The target was protein KilB from Streptomyces.

Target sequence: MDWLAPVSAVIGGGIAVASGWTVERSRWKREDARQERDRRTALYADYLAAVLSAREQIWHASRWRELPRAERIALARNSLRDSQVYPMRDRILLVGSPRLGELSYEIVRRLTAYRDAVIEELDDSNAELHAAWDSINEARDALTVAMRTDLDSLRI

Starting binder: DRLLAVLRAYEEFLRYERRLYRRLRRAVRRGDPDARRQLEHAYQQQGAFDRYFARRMREAPRE

This is the structural model for those sequences.
């Protein structure tokens, strides 16, 4: 009788511990997935805002005729750094899909091209500047779709 | 899901924006001076709409 009671307690205790651990791991996994989606959401929203802010700073440099040329050039040159796009782009490459990482790098390349065109011309009436603006917006559109696709895959 | 709804709404706005630019650029090529003025206003307004949607995206997880 005493032999059967201790053996049953050890087996029952092992099953209960394993069952409790399995339930806790499942709840922990769901909470981790939710936290990861929230973290990516914040990163993606902040990156999109940063890219658009850099584009706007470049646009303002091209339009702010009251500023001396050297100051407008500095404003445009500092746009991407001031908006913090580089560290966010690099983080998206690490955590997002390959497609999203590719688009995150591409939009920075297009921002750089727009910046350089504005510095050279400092006027937004040029057809080359309009093409550069359109190129950024095309990348923005693709990036937005890729962000939504990635976040939708993490739902639940 | 409020975040996904915000992103879908932004995508619809971006499609509208592309059609608007296409139409206005055609009119500018035809020499319509009102179209040139409208295109300049559209560039100016694009920043405001983009900032609005960026704010909505940041806020949506808390709703």
């Amino acid at each position: 009788m005493d032999w059967l009671a201790p053996v049953s307690a050890v087996i029952g205790g092992g099953i209960a511990v394993a069952s409790g651990w399995t339930v806790e791991r499942s709840r922990w996994k769901r909470e981790d997935a939710r936290q990861e989606r929230d973290r990516r959401t914040a990163l993606y929203a902040d990156y999109l805002a940063a890219v658009l802010s850099a584009r706007e700073q470049i646009w303002h440099a091209s339009r702010w005729r009251e500023l001396p040329r050297a100051e407008r050039i500095a404003l445009a040159r500092n746009s991407l750094r001031d908006s913090q796009v580089y560290p966010m782009r690099d983080r998206i490459l690490l955590v997002g899909s390959p497609r999203l990482g590719e688009l995150s790098y591409e939009i920075v390349r297009r921002l750089t091209a727009y910046r350089d065109a504005v510095i050279e011309e400092l006027d937004d009436s040029n057809a080359e500047l309009h093409a550069a603006w359109d190129s950024i917006n095309e990348a923005r559109d693709a990036l937005t779709v890729a962000m939504r696709t990635d976040l939708d895959s993490l739902r639940i | 899901d409020r975040l996904l709804a915000v992103l879908r709404a932004y995508e619809e706005f971006l499609r509208y924006e592309r059609r608007l630019y296409r139409r206005l650029r055609r009119a500018v090529r035809r020499g319509d001076p009102d179209a040139r003025r409208q295109l300049e206003h559209a560039y100016q307004q694009q920043g405001a709409f983009d900032r609005y949607f960026a704010r909505r995206m940041r806020e949506a997880p808390r709703e």

All structures and binding effects described here were predicted by computation, and none was measured in a laboratory.

The first variant, Arg58Asn, changed a residue in the binder's second helix that formed a salt bridge with target Asp46. In simulations of the complex, it was predicted to bind far less favorably than its parent, the starting design. Asn58 only grazed target Ala42, Ala45 and Asp46. This short, neutral side chain probably lacked the reach to replace the salt bridge.

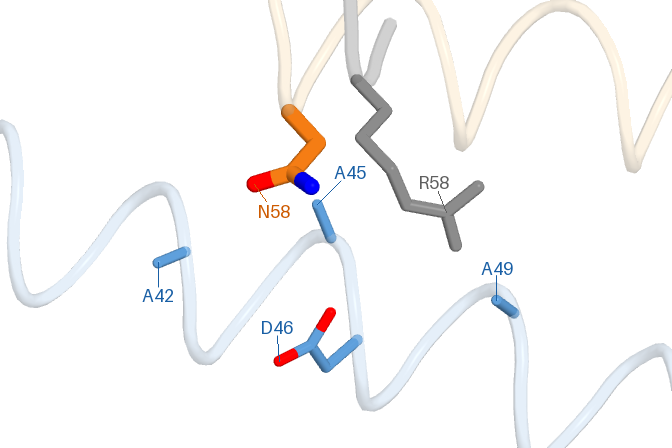
Arg58Asn near target Ala42, Ala45, Asp46 and Ala49, with the old side chain gray, the new one orange and target residues blue. Dashes in these pictures mark polar contacts in a single prediction; the text follows the consensus of the predictions, so the two can differ.

Glu11Leu lay in the binder's first helix, where the glutamate rested against target Thr144, Val145 and Arg148 and paired with the arginine's charge. The mutation was expected to weaken binding. Leucine kept the contacts with Thr144 and Val145 but lost Arg148, suggesting that nonpolar packing could not make up for the missing charge.

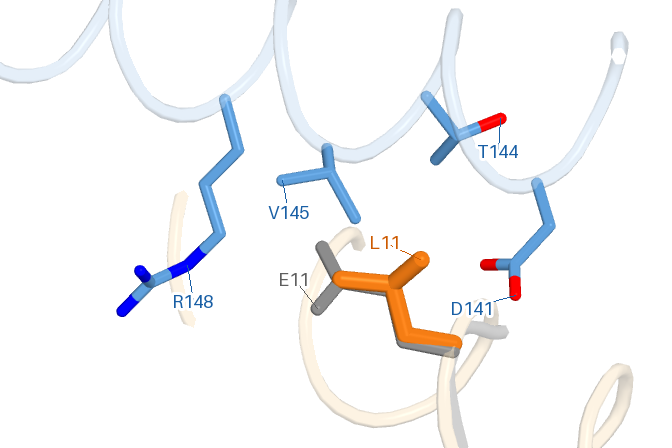
Glu11Leu beside target Asp141, Thr144, Val145 and Arg148.

Leu3Arg replaced a leucine near the binder's N-terminus that lay against target Thr41 and Leu151. The sequence containing it was predicted to bind much more loosely. No reliable arrangement of the complex emerged, so its contacts could not be read. A long, charged side chain plausibly suited this largely nonpolar spot poorly.

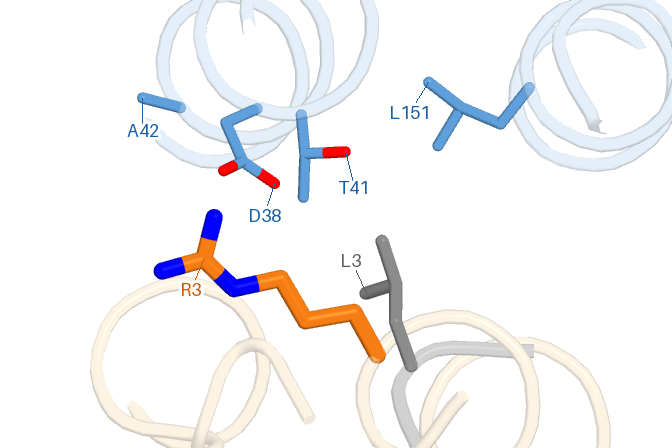
Leu3Arg with target Asp38, Thr41, Ala42 and Leu151.

Asp1Ser altered the binder's first residue, which sat outside the helix, formed a salt bridge with target Arg37 and touched target Arg155. According to the prediction, it made the binder worse at holding the target. Serine found no lasting partner, and the negative charge had probably been useful near these arginines.

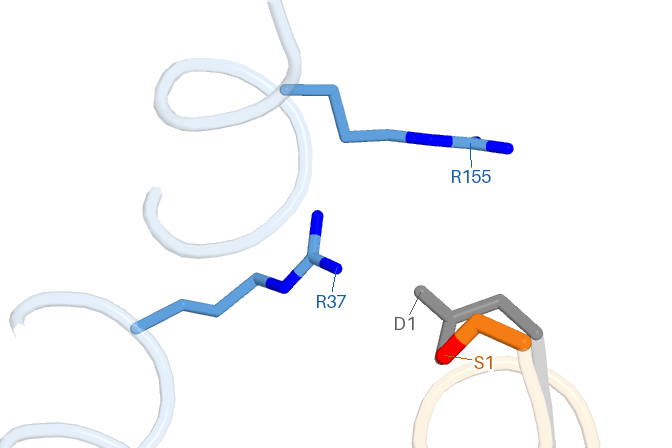
Asp1Ser with target Arg37 and Arg155.

Arg58Ile returned to the binder arginine that paired with target Asp46. The variant was computed to bind less favorably than the parent. Isoleucine leaned on target Ala45 but had no polar group to offer Asp46. That packing may explain why the loss was milder than with asparagine.

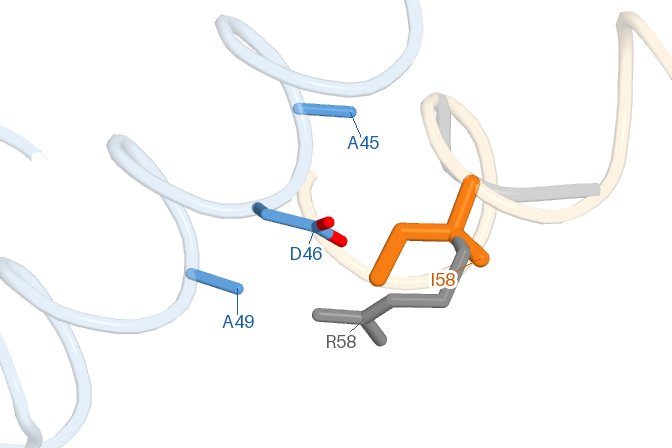
Arg58Ile near target Ala45, Asp46 and Ala49, with the old binder superimposed on the new pose.

Ala54Gly removed a methyl group in the binder's second helix that touched target Ala49. It was expected to weaken binding. Glycine lost that contact and merely brushed target Ala45. Because glycine also tends to destabilize helices, both packing and helical structure may have suffered.

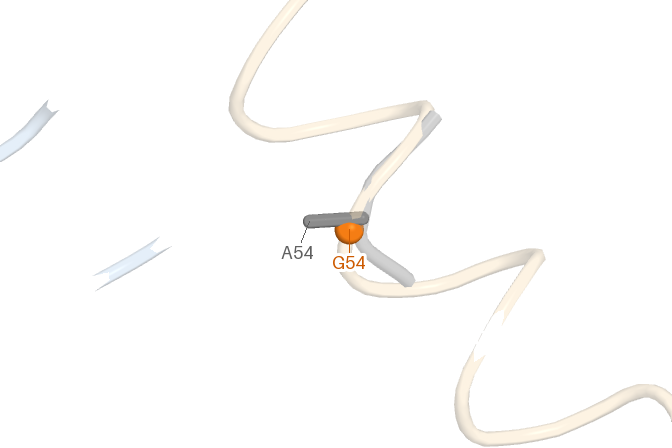
Ala54Gly, with the old binder superimposed on the new pose and no target residue near enough to draw.

Leu4Asn changed a first-helix leucine that lay along target Asp152 and Arg155. The resulting sequence was predicted to bind more loosely. Asparagine made a hydrogen bond to Asp152 but gave up the leucine's packing. An exposed hydrogen bond competes with water and may have been worth less than the surface it replaced.

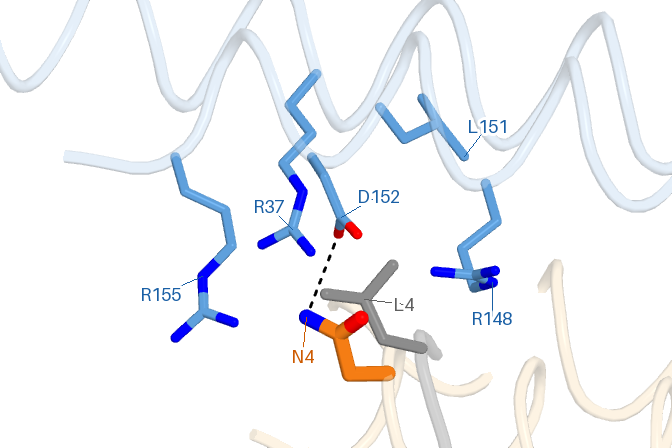
Leu4Asn among target Arg37, Arg148, Leu151, Asp152 and Arg155.

Arg18Tyr replaced a first-helix arginine that formed a salt bridge with target Asp141. The prediction was a poorer hold on the target. Tyrosine made only glancing contact with target Glu138. Binder Arg25 and Tyr43 gained contacts elsewhere, but these apparently did not compensate for the lost charge pair.

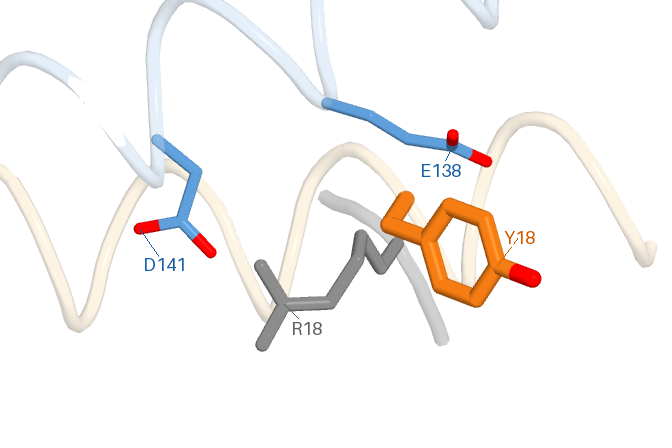
Arg18Tyr near target Glu138 and Asp141.

Tyr21Glu lay one turn farther along that helix, where the tyrosine just reached target Trp133 and Asn137. In simulations, this variant was predicted to bind less favorably than the parent. The new carboxylate sat near target Asp134, and repulsion between them probably outweighed a new salt bridge from binder Arg18 to target Glu138.

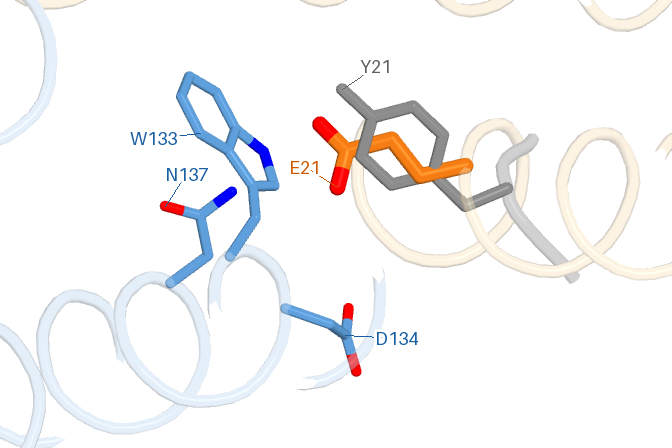
Tyr21Glu beside target Trp133, Asp134 and Asn137.

Gly47Leu added a side chain in the binder's second helix, where glycine had only faint contact with target Arg55 and Glu56. It was expected to improve binding greatly, and this variant became the parent. Leucine nestled among target Leu52, Arg55, Glu56, Trp59 and Trp133, while binder Tyr21 gained packing and a hydrogen bond with Trp133. The leucine probably filled a vacant, partly aromatic hollow and may also have steadied the helix. The gain came despite the loss of a salt bridge between binder Asp50 and target Arg55.

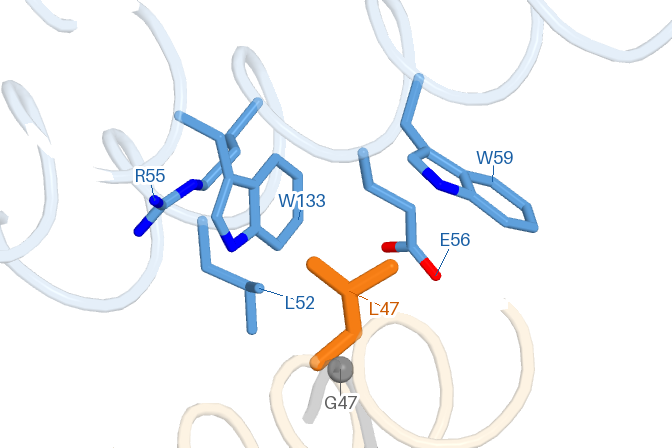
Gly47Leu among target Leu52, Arg55, Glu56, Trp59 and Trp133.

Gln46Asn shortened the neighboring binder residue, which lay against target Trp133 and hydrogen-bonded to both Trp133 and Asn137. The sequence containing it was predicted to bind far more loosely than the new parent. Asparagine still touched the tryptophan but made neither hydrogen bond, and binder Leu47 lost some packing. With one methylene fewer, the amide probably fell short of its partners.

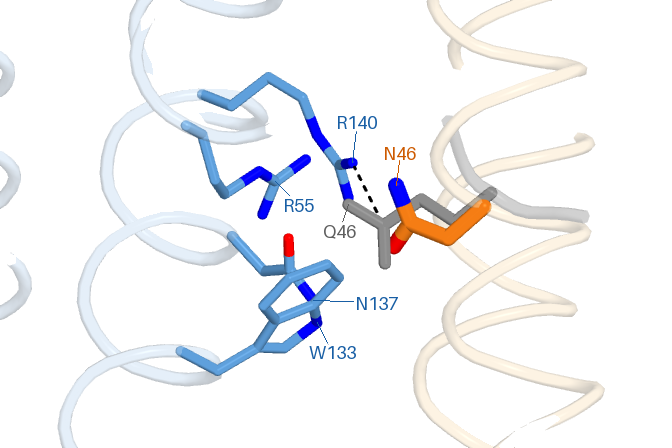
Gln46Asn with target Arg55, Trp133, Asn137 and Arg140.

Arg58Gln changed the binder arginine that, in this parent, lay across target Ala42, Ala45 and Asp46 while keeping its salt bridge to Asp46. According to the prediction, it made the binder better at holding the target, and it was carried forward with Leu47. Glutamine hydrogen-bonded to Asp46 and fitted against Ala45 and Ala49, and binder Asp50 regained its salt bridge to target Arg55. A positive charge was thus dispensable here. Glutamine seemed to combine the reach that asparagine lacked with the polarity that isoleucine lacked, although those mutations had been made in an earlier parent.

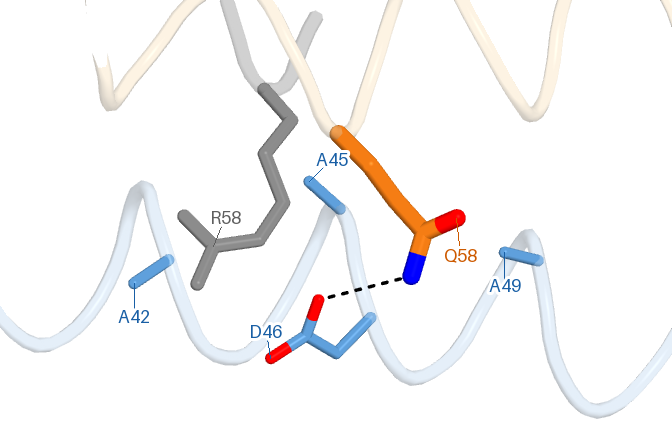
Arg58Gln beside target Ala42, Ala45, Asp46 and Ala49.

Glu11Met revisited the binder glutamate that touched target Thr144 and Val145 and formed a salt bridge with Arg148. The modelled complex was less favorable than the parent's. Methionine reached Thr144 and Arg148, but could not pair with the charge and lost Val145. As with leucine, the missing salt bridge was the likeliest cause.

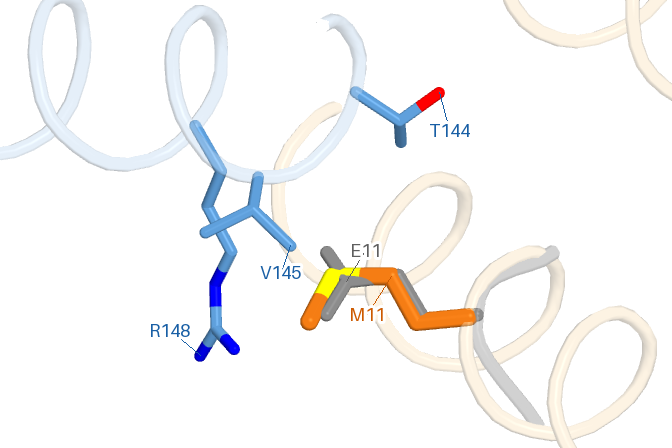
Glu11Met beside target Thr144, Val145 and Arg148.

Gln46Asn was then made in the parent carrying Gln58, where binder Gln46 still hydrogen-bonded to target Trp133 and Asn137. It was expected to weaken binding severely. This time asparagine kept its packing and hydrogen bond with Trp133 but again missed Asn137, and binder Glu17 lost its salt bridge to target Arg140. Engaging the tryptophan alone appeared insufficient.

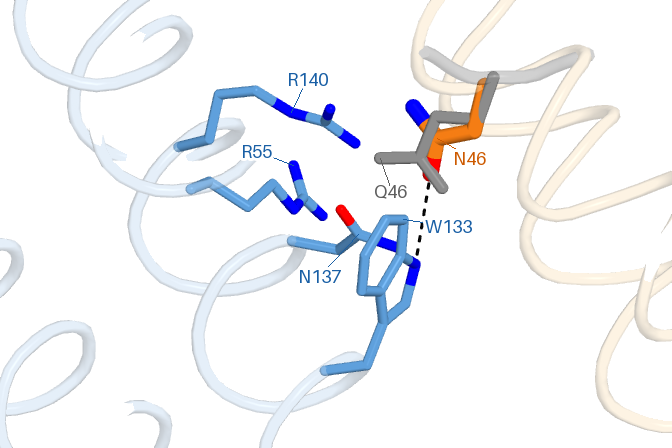
Gln46Asn in the later parent, with target Arg55, Trp133, Asn137 and Arg140.

Met57Tyr replaced a second-helix methionine that rested on target Ala45 and Leu48. This sequence was computed to bind much more loosely. Tyrosine touched the same residues, and although binder Leu14 lost touch with target Thr144, the contacts did not explain so large a drop. The rigid ring may have fitted less easily than flexible methionine.

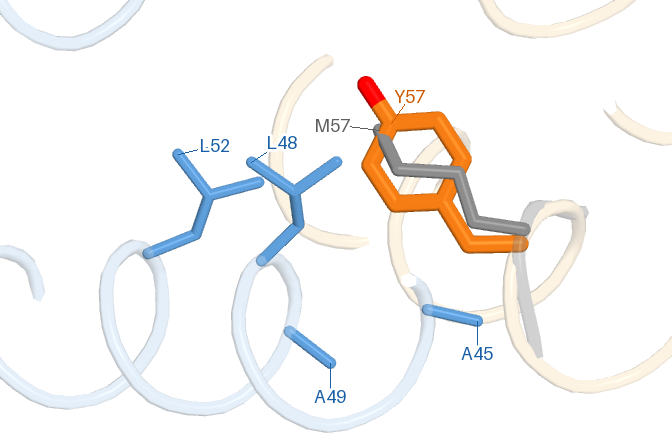
Met57Tyr near target Ala45, Leu48, Ala49 and Leu52, with the old binder superimposed on the new pose.

Leu3Asn again changed the binder leucine that met target Thr41 and Leu151. The prediction was a weaker hold on the target. Asparagine retained Thr41 but lost Leu151, and binder Leu39, Met57 and Gln58 also shed some packing. Together with the arginine variant, this pointed to a preference for a hydrophobic side chain.

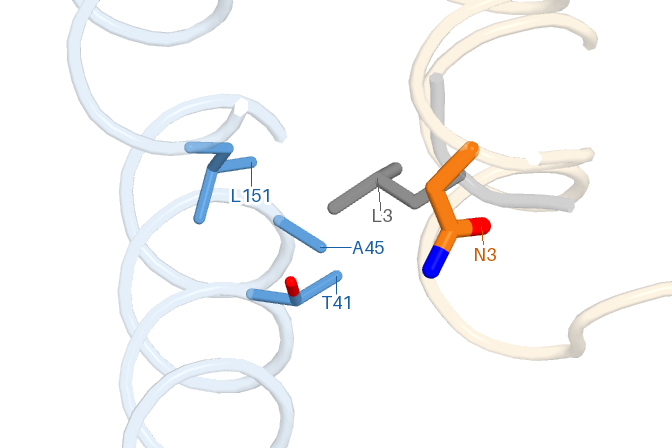
Leu3Asn with target Thr41, Ala45 and Leu151.

Leu4Ile exchanged one isomer for another at a binder position now touching target Arg148, Asp152 and Arg155. In simulations, the variant was predicted to bind about as favorably as the parent, which was retained. Isoleucine kept those contacts and added target Leu151, while binder Leu3 and Leu7 also gained packing, all without a clear benefit. Given the result with asparagine, nonpolar bulk seemed to matter here more than exact branching.

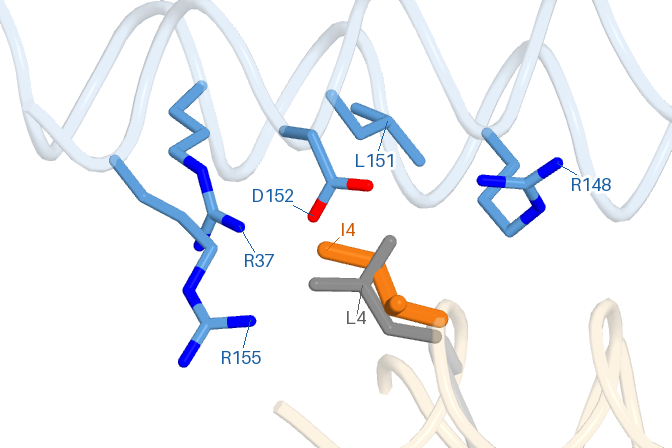
Leu4Ile among target Arg37, Arg148, Leu151, Asp152 and Arg155.

Gln46His put a ring in place of the binder amide that linked target Trp133 and Asn137. It was expected to weaken binding greatly. Histidine hydrogen-bonded to target Arg55 and Asn137 and still touched Trp133, but lost the hydrogen bond to it. The binder also shifted, with its Leu3, Leu4 and Glu11 each losing contact with part of the target. Like asparagine, histidine apparently could not reproduce the geometry of glutamine.

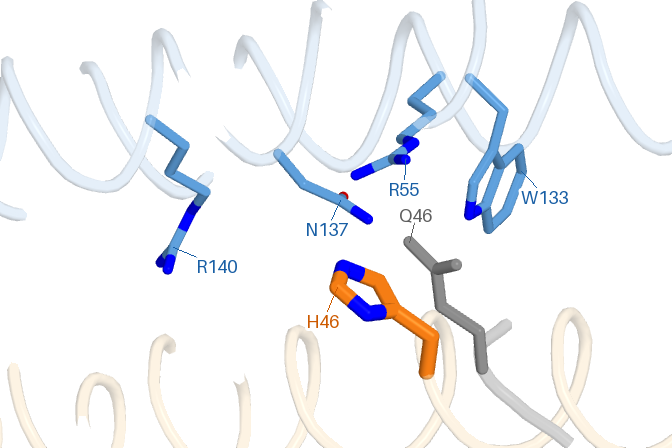
Gln46His with target Arg55, Trp133, Asn137 and Arg140.

Gln44Tyr changed a second-helix glutamine that lay against target Trp59. The sequence containing it was predicted to bind about as tightly as the parent, and the mutation was not kept. Tyrosine likewise touched Trp59 and found no new partner, suggesting that an aromatic ring offered little extra here.

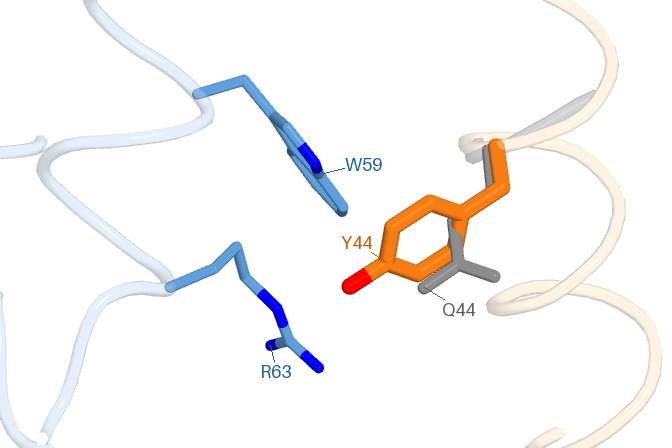
Gln44Tyr near target Trp59 and Arg63.

The best design overall was therefore Gly47Leu/Arg58Gln. It was predicted to bind far better than the starting design, with a confidently modelled interface.

Final binder: DRLLAVLRAYEEFLRYERRLYRRLRRAVRRGDPDARRQLEHAYQQQLAFDRYFARRMQEAPRE

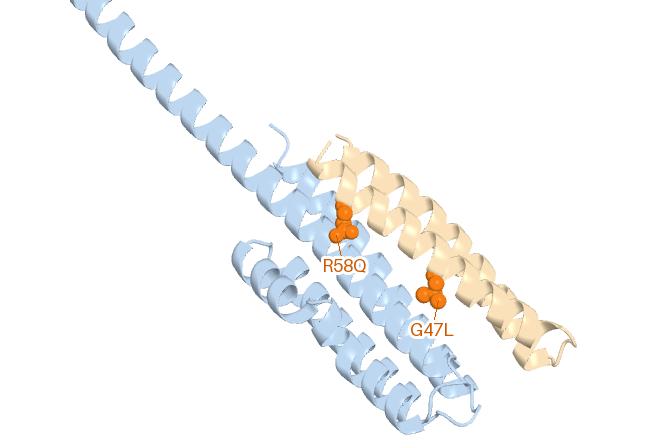
The whole final complex, with the target pale blue, the binder pale orange and the side chains that differ from the start as orange spheres.

Taken together, the predictions favored a binder that engaged the region around target Trp133 with both shape and hydrogen bonds. Binder position 47 benefited most, from a leucine reaching target Trp59 and Trp133. Position 46 called for glutamine, bonded to both Trp133 and Asn137, with asparagine and histidine both costly. Farther along the same helix, the predictions favored alanine over glycine at 54, methionine over tyrosine at 57, and at 58 a polar side chain long enough to reach target Asp46, with glutamine the best of those tried.

Along the binder's first helix, the preferred residues were leucine at 3, leucine or isoleucine at 4, glutamate at 11 facing target Arg148, and arginine at 18 facing target Asp141. Aspartate was favored over serine at position 1, although it was not among the final model's contacts, and position 44 accepted glutamine or tyrosine. The changes to avoid, according to the predictions, were polar residues at 3 and 4, uncharged replacements at 11 and 18, an acid at 21 beside target Asp134, and shortened side chains at 46 and 58 that could no longer reach all their polar partners.